# Editing a helical minibinder for a PTS EIIA domain

The target was a PTS EIIA type-2 domain-containing protein from Chromatiales: MNIAELFPLQHILIDEVYQSRKRVLEVLAGLLADDQLGGQSATHIYEILIERERLGCTAIGHGIAIPHGRDSETLRPRGALIRLTEGIDFGASDNEPVNLIIGFIVPEECPEAHLMVLGSLAEHLSSPDDRDAIMQAQSPERVRNLLIEWLHDPPAADAE

The starting design was a 65-residue minibinder: MSKKERRAIFRLLFQFVYEVFKEIKEELSSGNHSNPDDEEDDKDVLWDFYDFLEQIIIRFFLQLN

Modelled complex:
């Protein structure tokens, strides 16, 4: 997995205003639909994200959601981040509005990559200091650098 | 609980989950399969197990704060 290409700068949106989970997931799907690599449609990616949401809400608490899924047509992992100026109702079990959305799609052939991306994000986003760092970052470049740092320190190592 | 202690607890849990996932993957790939369709069925079983572990990881984070 190429960590530097997982969250391209153009997939990081900060200071955005959207009013619904549906709209946020539509925007996220548009970012994750990579036309430069031979085009899954945004509609297809949106359906993957919604199907995963139906299995159980991906809001992890503290104003954060990690919409994700796997796709048989995706050739490499792709991620995007949306930070909102005001939180929206995502159905989180802690009843907090969500203002940070970190989404990703991985190939079905790479289950280890799926687990490692989820684990790295979840580890850091459970830390109040790391949540504050990403919420207070003043530029998309700073947000991307934080994500890269987190993903380069995975929570598990292969014992091989 | 300190940041270091919380991180250590998460990493122990995640390492256990990751090792279980790898053991199941190895067990499925090293079984006595008499046809290639069993390999695709094993992949589906692996992803079903992964979905279960994913939900455990997400729920656990709501409690760790």
């Amino acid at each position: 997995m190429n960590i530097a290409e997982l969250f391209p700068l153009q997939h990081i949106l900060i200071d955005e205003v959207y009013q619904s989970r549906k709209r946020v997931l539509e925007v996220l799907a548009g970012l994750l639909a990579d036309d430069q690599l031979g085009g899954q449609s945004a509609t297809h990616i949106y359906e993957i994200l919604i199907e995963r949401e139906r299995l159980g809400c991906t809001a992890i608490g503290h104003g954060i959601a990690i919409p994700h899924g796997r796709d048989s047509e995706t050739l490499r992992p792709r991620g995007a981040l949306i930070r909102l100026t005001e939180g929206i109702d995502f159905g989180a079990s802690d009843n907090e509005p969500v203002n940070l959305i970190i989404g990703f799609i991985v190939p079905e052939e790479c289950p280890e990559a799926h687990l490692m991306v989820l684990g790295s994000l979840a580890e850091h986003l459970s830390s109040p200091d790391d949540r504050d760092a990403i919420m207070q970052a003043q530029s998309p470049e700073r947000v991307r650098n934080l994500l890269i740092e987190w993903l380069h320190d995975p929570p598990a190592a292969d014992a091989e | 609980m300190s940041k270091k202690e919380r991180r250590a607890i998460f990493r122990l849990l995640f390492q256990f989950v990751y090792e279980v996932f790898k053991e199941i993957k190895e067990e499925l790939s090293s079984g006595n399969h008499s046809n290639p369709d069993d390999e695709e069925d094993d992949k589906d079983v692996l992803w079903d197990f992964y979905d279960f572990l994913e939900q455990i990881i997400i729920r656990f984070f709501l409690q760790l704060n």

The binder laid two helices across the site. The first followed the target helix bearing Leu115, Gly119 and Glu123 and reached the tail around Asp153. The second met a polar patch formed by target Arg52, His68, Arg70 and His114, and ended beside the target's Ile60 loop.

All structures and binding outcomes here were computed, not measured in a laboratory. Each mutant was made from, and compared with, the best design so far, called the current lead.

## Y18Q

Against this target, Y18Q brought a predicted loss in affinity. Tyr18, on the binder's first helix, had rested against target Met116 and Ala156 and hydrogen-bonded to Asp158. The mutant could not be placed reliably, but glutamine may have lacked the ring's packing surface.

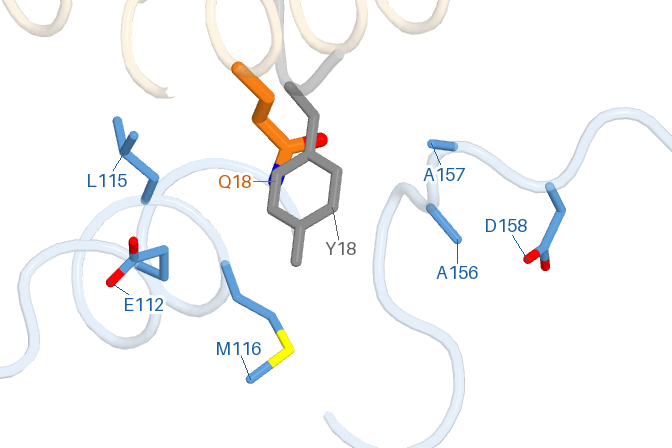
Y18Q, with the old side chain gray, the new one orange and target residues, including Met116, Ala156 and Asp158, blue. Dashes in these pictures mark polar contacts in a single prediction; only those that persist from model to model count as bonds in the text.

## E54R

The prediction marked E54R as affinity-reducing. Glu54, on the binder's second helix, had formed a salt bridge with target Arg52 and a hydrogen bond with His68. No trustworthy pose emerged for the mutant, though an arginine facing Arg52 would plausibly be repelled.

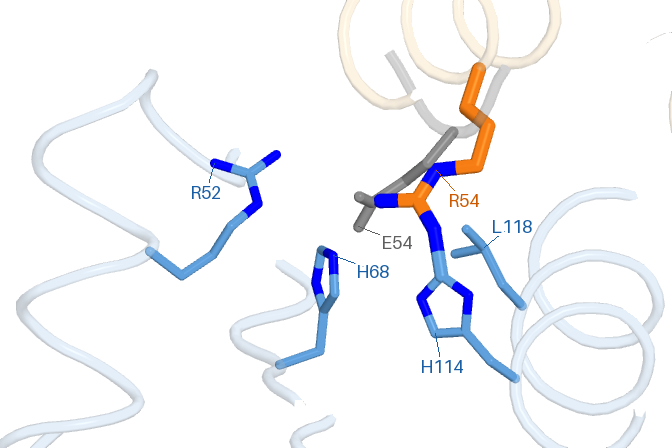
E54R beside target Arg52, His68, His114 and Leu118.

## F61T and L62M

Together, F61T and L62M made a better predicted binder, which became the current lead. Near the end of the second helix, Phe61 had touched target Ala122, Glu123 and Ser126, whereas threonine sat against Ile60 and Ala122. Binder Met62 kept leucine's contact with target Ile60 and added Gly61 and Asp94. The pair may have fitted these loops more closely, but neither edit can be credited alone.

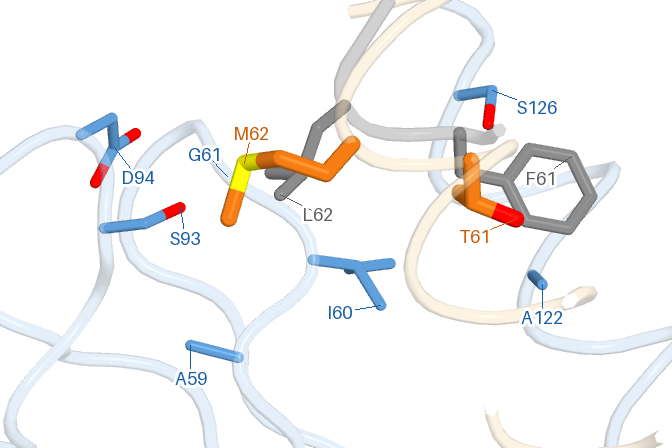
F61T and L62M among target Ile60, Gly61, Asp94 and Ala122.

## T61V and M62Q

For modelled binding, T61V with M62Q made little difference, and neither was kept. Binder Val61 held on to target Ile60 but lost Ala122. Binder Gln62 also touched Ile60, and hydrogen-bonded to the backbone of target Cys57 and Ala59. Those bonds may have offset the lost packing.

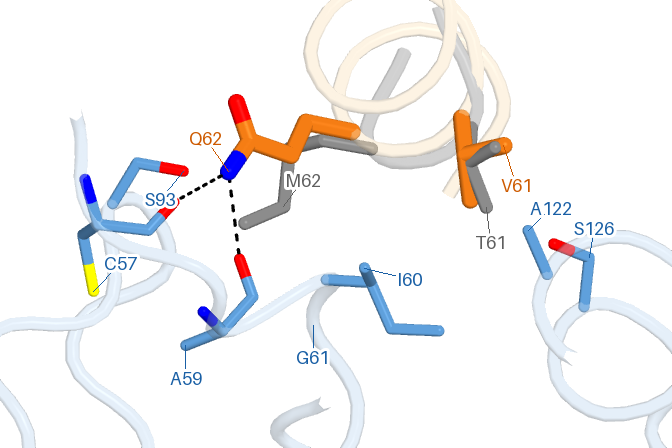
T61V and M62Q near target Cys57, Ala59, Ile60 and Ala122.

## F10H

Mutant F10H showed a large loss in predicted affinity. On the first helix, Phe10 had covered target Gly119, Ala122, Glu123 and Pro155. The mutant's placement was uncertain, but smaller, more polar histidine probably suited this largely nonpolar surface poorly.

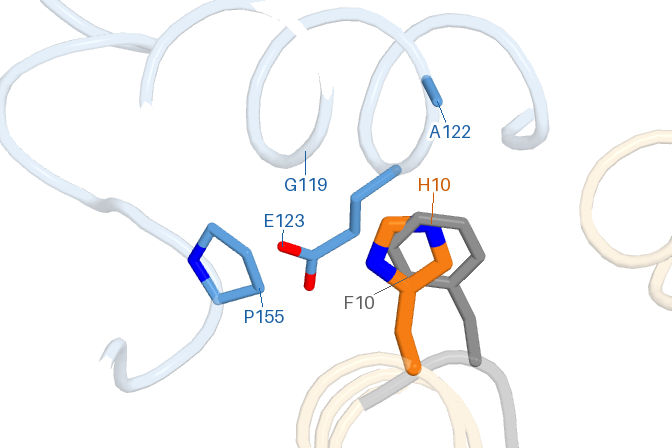
F10H with target Gly119, Ala122, Glu123 and Pro155.

## R7K

R7K was computed to be affinity-neutral and was set aside. Arg7, early in the first helix, had formed salt bridges with target Glu123 and Asp153. Lysine kept the Asp153 bridge and leaned against Glu123, so retaining the positive charge may have been enough.

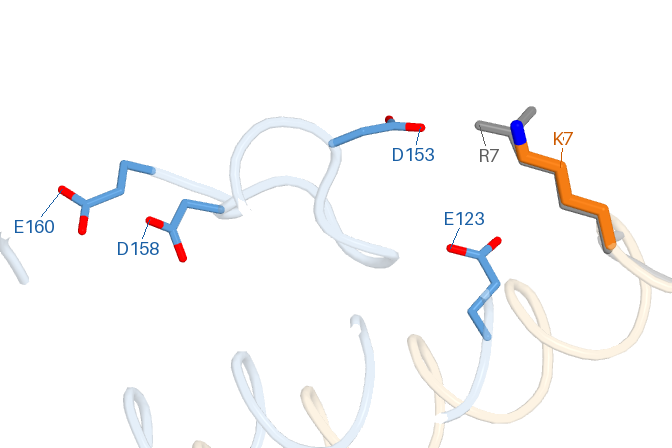
R7K near target Glu123 and Asp153.

## Y50F

Y50F gave a better binder in the prediction and was carried forward. Tyr50, on the second helix, had hydrogen-bonded to target His114 while contacting it and Leu115. Phenylalanine gave up the bond, kept both neighbours and added target Pro111. Burying a hydroxyl means stripping away its water, a cost that the hydrogen bond perhaps had not repaid.

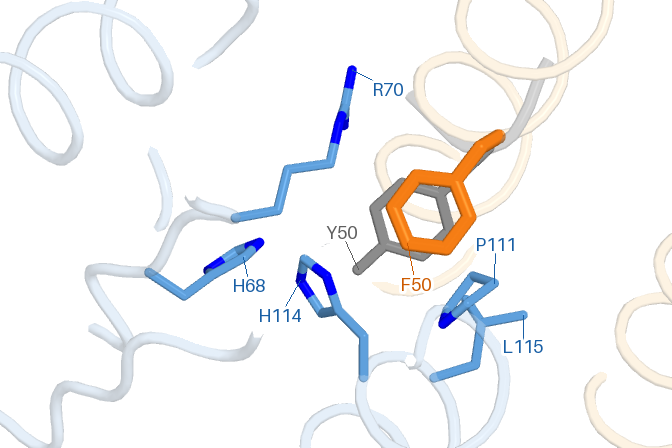
Y50F beside target Pro111, His114 and Leu115.

## F50W

For predicted binding, F50W was very harmful. Binder Phe50 had nestled among target Pro111, His114 and Leu115, and the mutant yielded no dependable pose. Tryptophan's double ring was probably too large for that space.

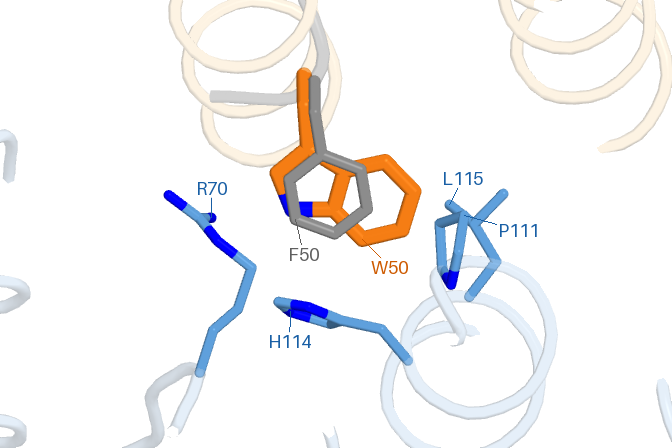
F50W with target Arg70, Pro111, His114 and Leu115.

## F14A

Modelled against the target, F14A caused a large loss in affinity. Phe14, midway along the first helix, had spanned target Leu115, Met116, Gly119, Pro155 and Ala156. The mutant could not be positioned with confidence, but alanine's methyl group presumably left too much of this surface uncovered.

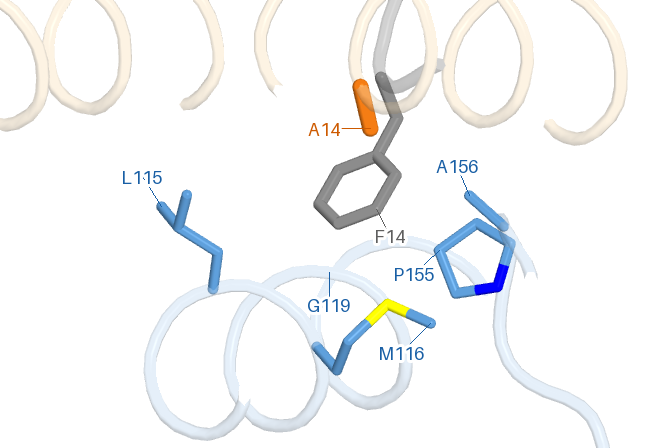
F14A laid onto the earlier design's pose, near target Leu115, Met116 and Gly119.

## Q15Y

Q15Y came out as affinity-reducing in the prediction. Gln15, on the first helix, had touched target Ala156, while tyrosine found no lasting partner. Elsewhere, binder Arg11 lost its salt bridge to target Glu123, and binder Arg6 gained contacts with target Ser126 and Ser127. These mixed changes did not clearly explain the result.

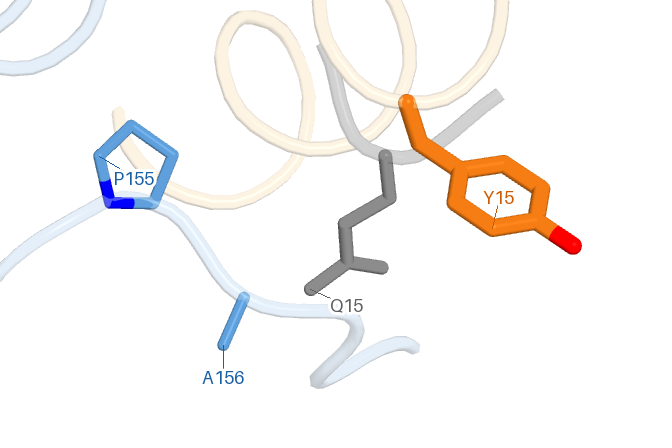
Q15Y beside target Pro155 and Ala156.

## Y18E

Y18E made a worse predicted binder. In the current lead, Tyr18 lay against target Glu112, Leu115, Met116 and Asp158, hydrogen-bonding to the last. Glutamate retained only Leu115. As with glutamine, losing the ring was a likely cause, perhaps compounded here by a negative charge among acidic neighbours.

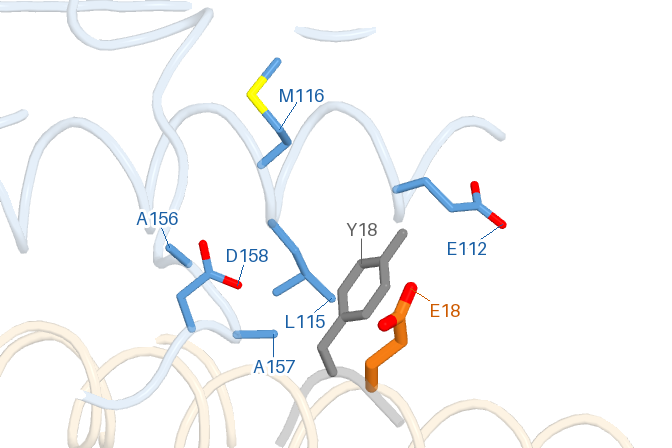
Y18E among target Glu112, Leu115, Met116 and Asp158.

## E54D

For computed binding, E54D was beneficial, and it joined the current lead. Like glutamate, binder Asp54 formed a salt bridge with target Arg52 and a hydrogen bond with His68. The shorter acid may have held these partners with less flexibility to give up. Shifts around binder Arg6 and Arg11 matched those seen with Q15Y, so they were unlikely to explain the gain alone.

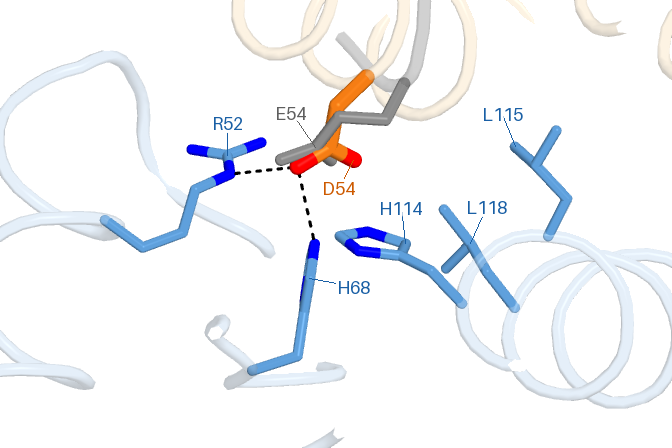
E54D with target Arg52, His68 and His114.

## W47D

Mutant W47D registered a loss in predicted affinity. Trp47, on the second helix, had lain across target Arg70, Glu108 and Pro111. Aspartate made a salt bridge and a backbone hydrogen bond with Arg70, but sat near the like-charged Glu108. In this design, repulsion and lost packing may have outweighed the new bonds.

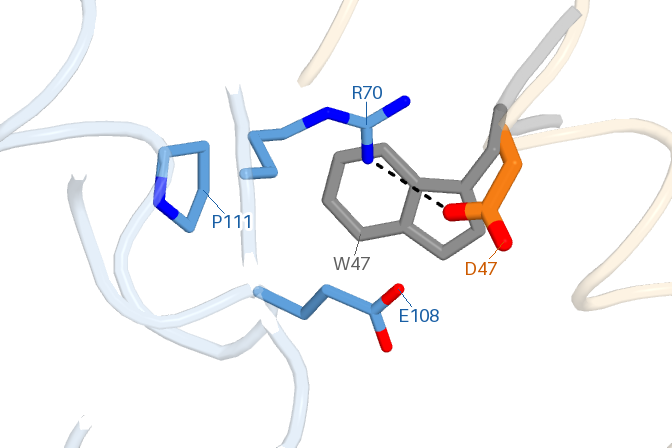
W47D near target Arg70, Glu108 and Pro111.

## Q55Y

The prediction for Q55Y was affinity-neutral, leaving the current lead unchanged. Gln55, on the binder's second helix, had touched target Leu55, and tyrosine reached target Gly56 as well. The extra contact apparently offered little net benefit.

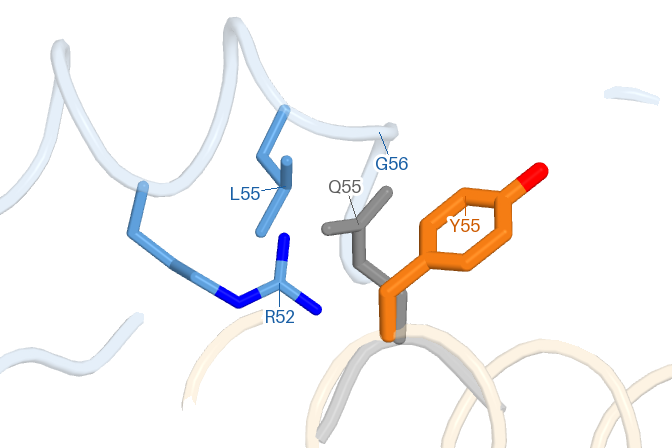
Q55Y beside target Arg52, Leu55 and Gly56.

## F14I

F14I produced a better modelled binder and was kept. Binder Phe14 had by then been contacting target Leu115, Leu118, Gly119 and Ala156, while isoleucine touched only Leu115 and Gly119. The contacts alone did not explain the gain. Taken with F14A, it suggested that this position needed hydrophobic bulk but not an aromatic ring.

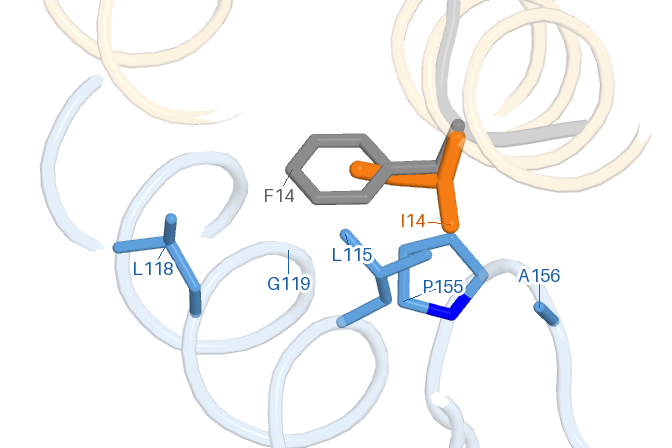
F14I among target Leu115, Leu118, Gly119 and Ala156.

## R7K in a new background

For predicted binding, R7K was again inconsequential and was not adopted. Binder Arg7 had touched target Glu123 and formed a salt bridge with Asp153. Lysine bridged to both and hydrogen-bonded to the Asp153 backbone, yet either positive side chain seemed to serve about equally well.

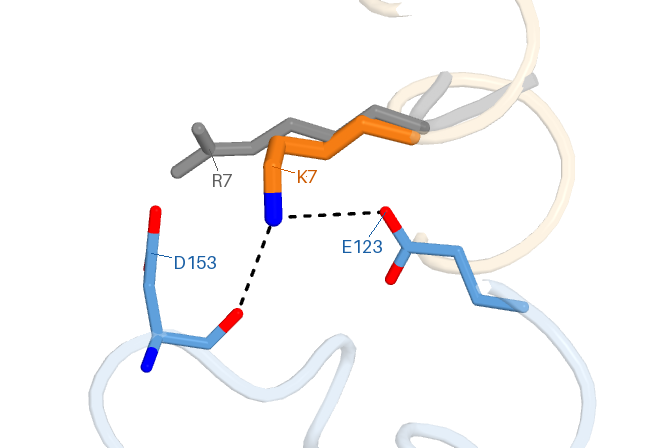
R7K with target Glu123 and Asp153.

## Q15K and W47D

The mutant combining Q15K and W47D showed essentially no change in predicted affinity, so the current lead stood. Neither glutamine nor lysine at binder position 15 engaged the target consistently. Binder Asp47 traded tryptophan's packing against target Arg70 and Pro111 for a salt bridge and a backbone hydrogen bond with Arg70, this time without a close approach to Glu108. Since F14I had also arrived after the earlier W47D mutant, the milder outcome could not be assigned to Q15K.

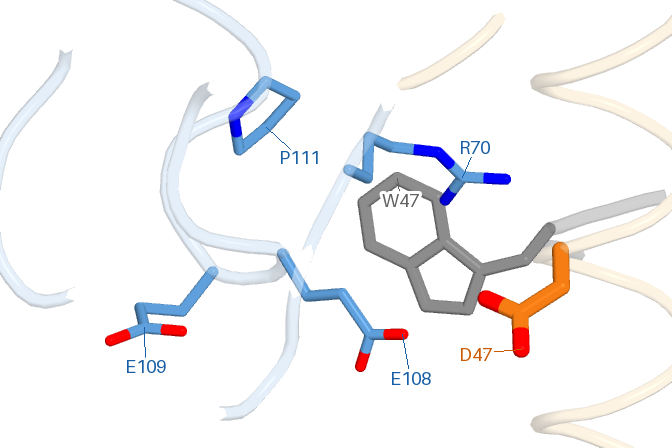
W47D beside target Arg70, Glu108, Glu109 and Pro111.

## The final design

The best design carried F14I, Y50F, E54D, F61T and L62M. It was predicted to bind far better than the starting design, with a confidently modelled interface.

Its sequence was: MSKKERRAIFRLLIQFVYEVFKEIKEELSSGNHSNPDDEEDDKDVLWDFFDFLDQIIIRFTMQLN

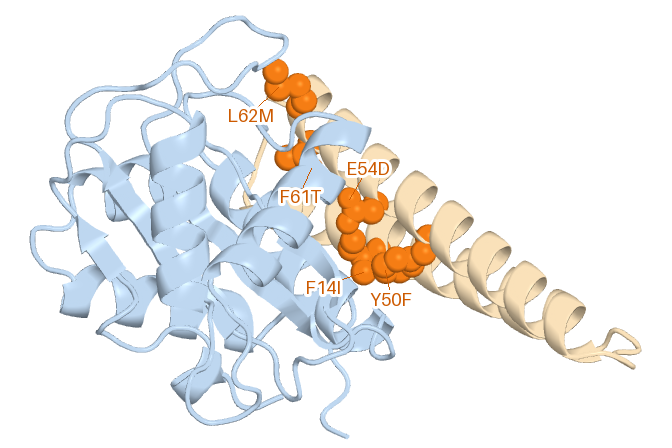
The final complex, with the target pale blue, the binder pale orange and the side chains that differ from the start as orange spheres.

## What this target wants from a binder

The predictions favor a hydrophobic face against the target helix running from Pro111 to Ala122. On the binder, that means phenylalanine at 10, a substantial nonpolar residue such as isoleucine at 14, tyrosine at 18 and phenylalanine at 50. Tryptophan at 47 is the safer choice, although aspartate was tolerated in one combination.

Around that face, they favor complementary charges: an acid at binder position 54, preferably aspartate, for target Arg52 and His68, and arginine or lysine at binder position 7 for target Glu123 and Asp153. The final model also paired binder Arg11 with target Asp153 and binder Asp51 with target Arg70, though neither position was edited. At the target's Ile60 loop, binder Thr61 and Met62 are favored as a pair, with valine and glutamine doing about as well.

The predictions argue most strongly against histidine at binder position 10, alanine at 14 and tryptophan at 50, which suggests that the hydrophobic face is sensitive to both polarity and size. They also disfavor glutamine or glutamate at 18, tyrosine at 15 and a reversed charge at 54.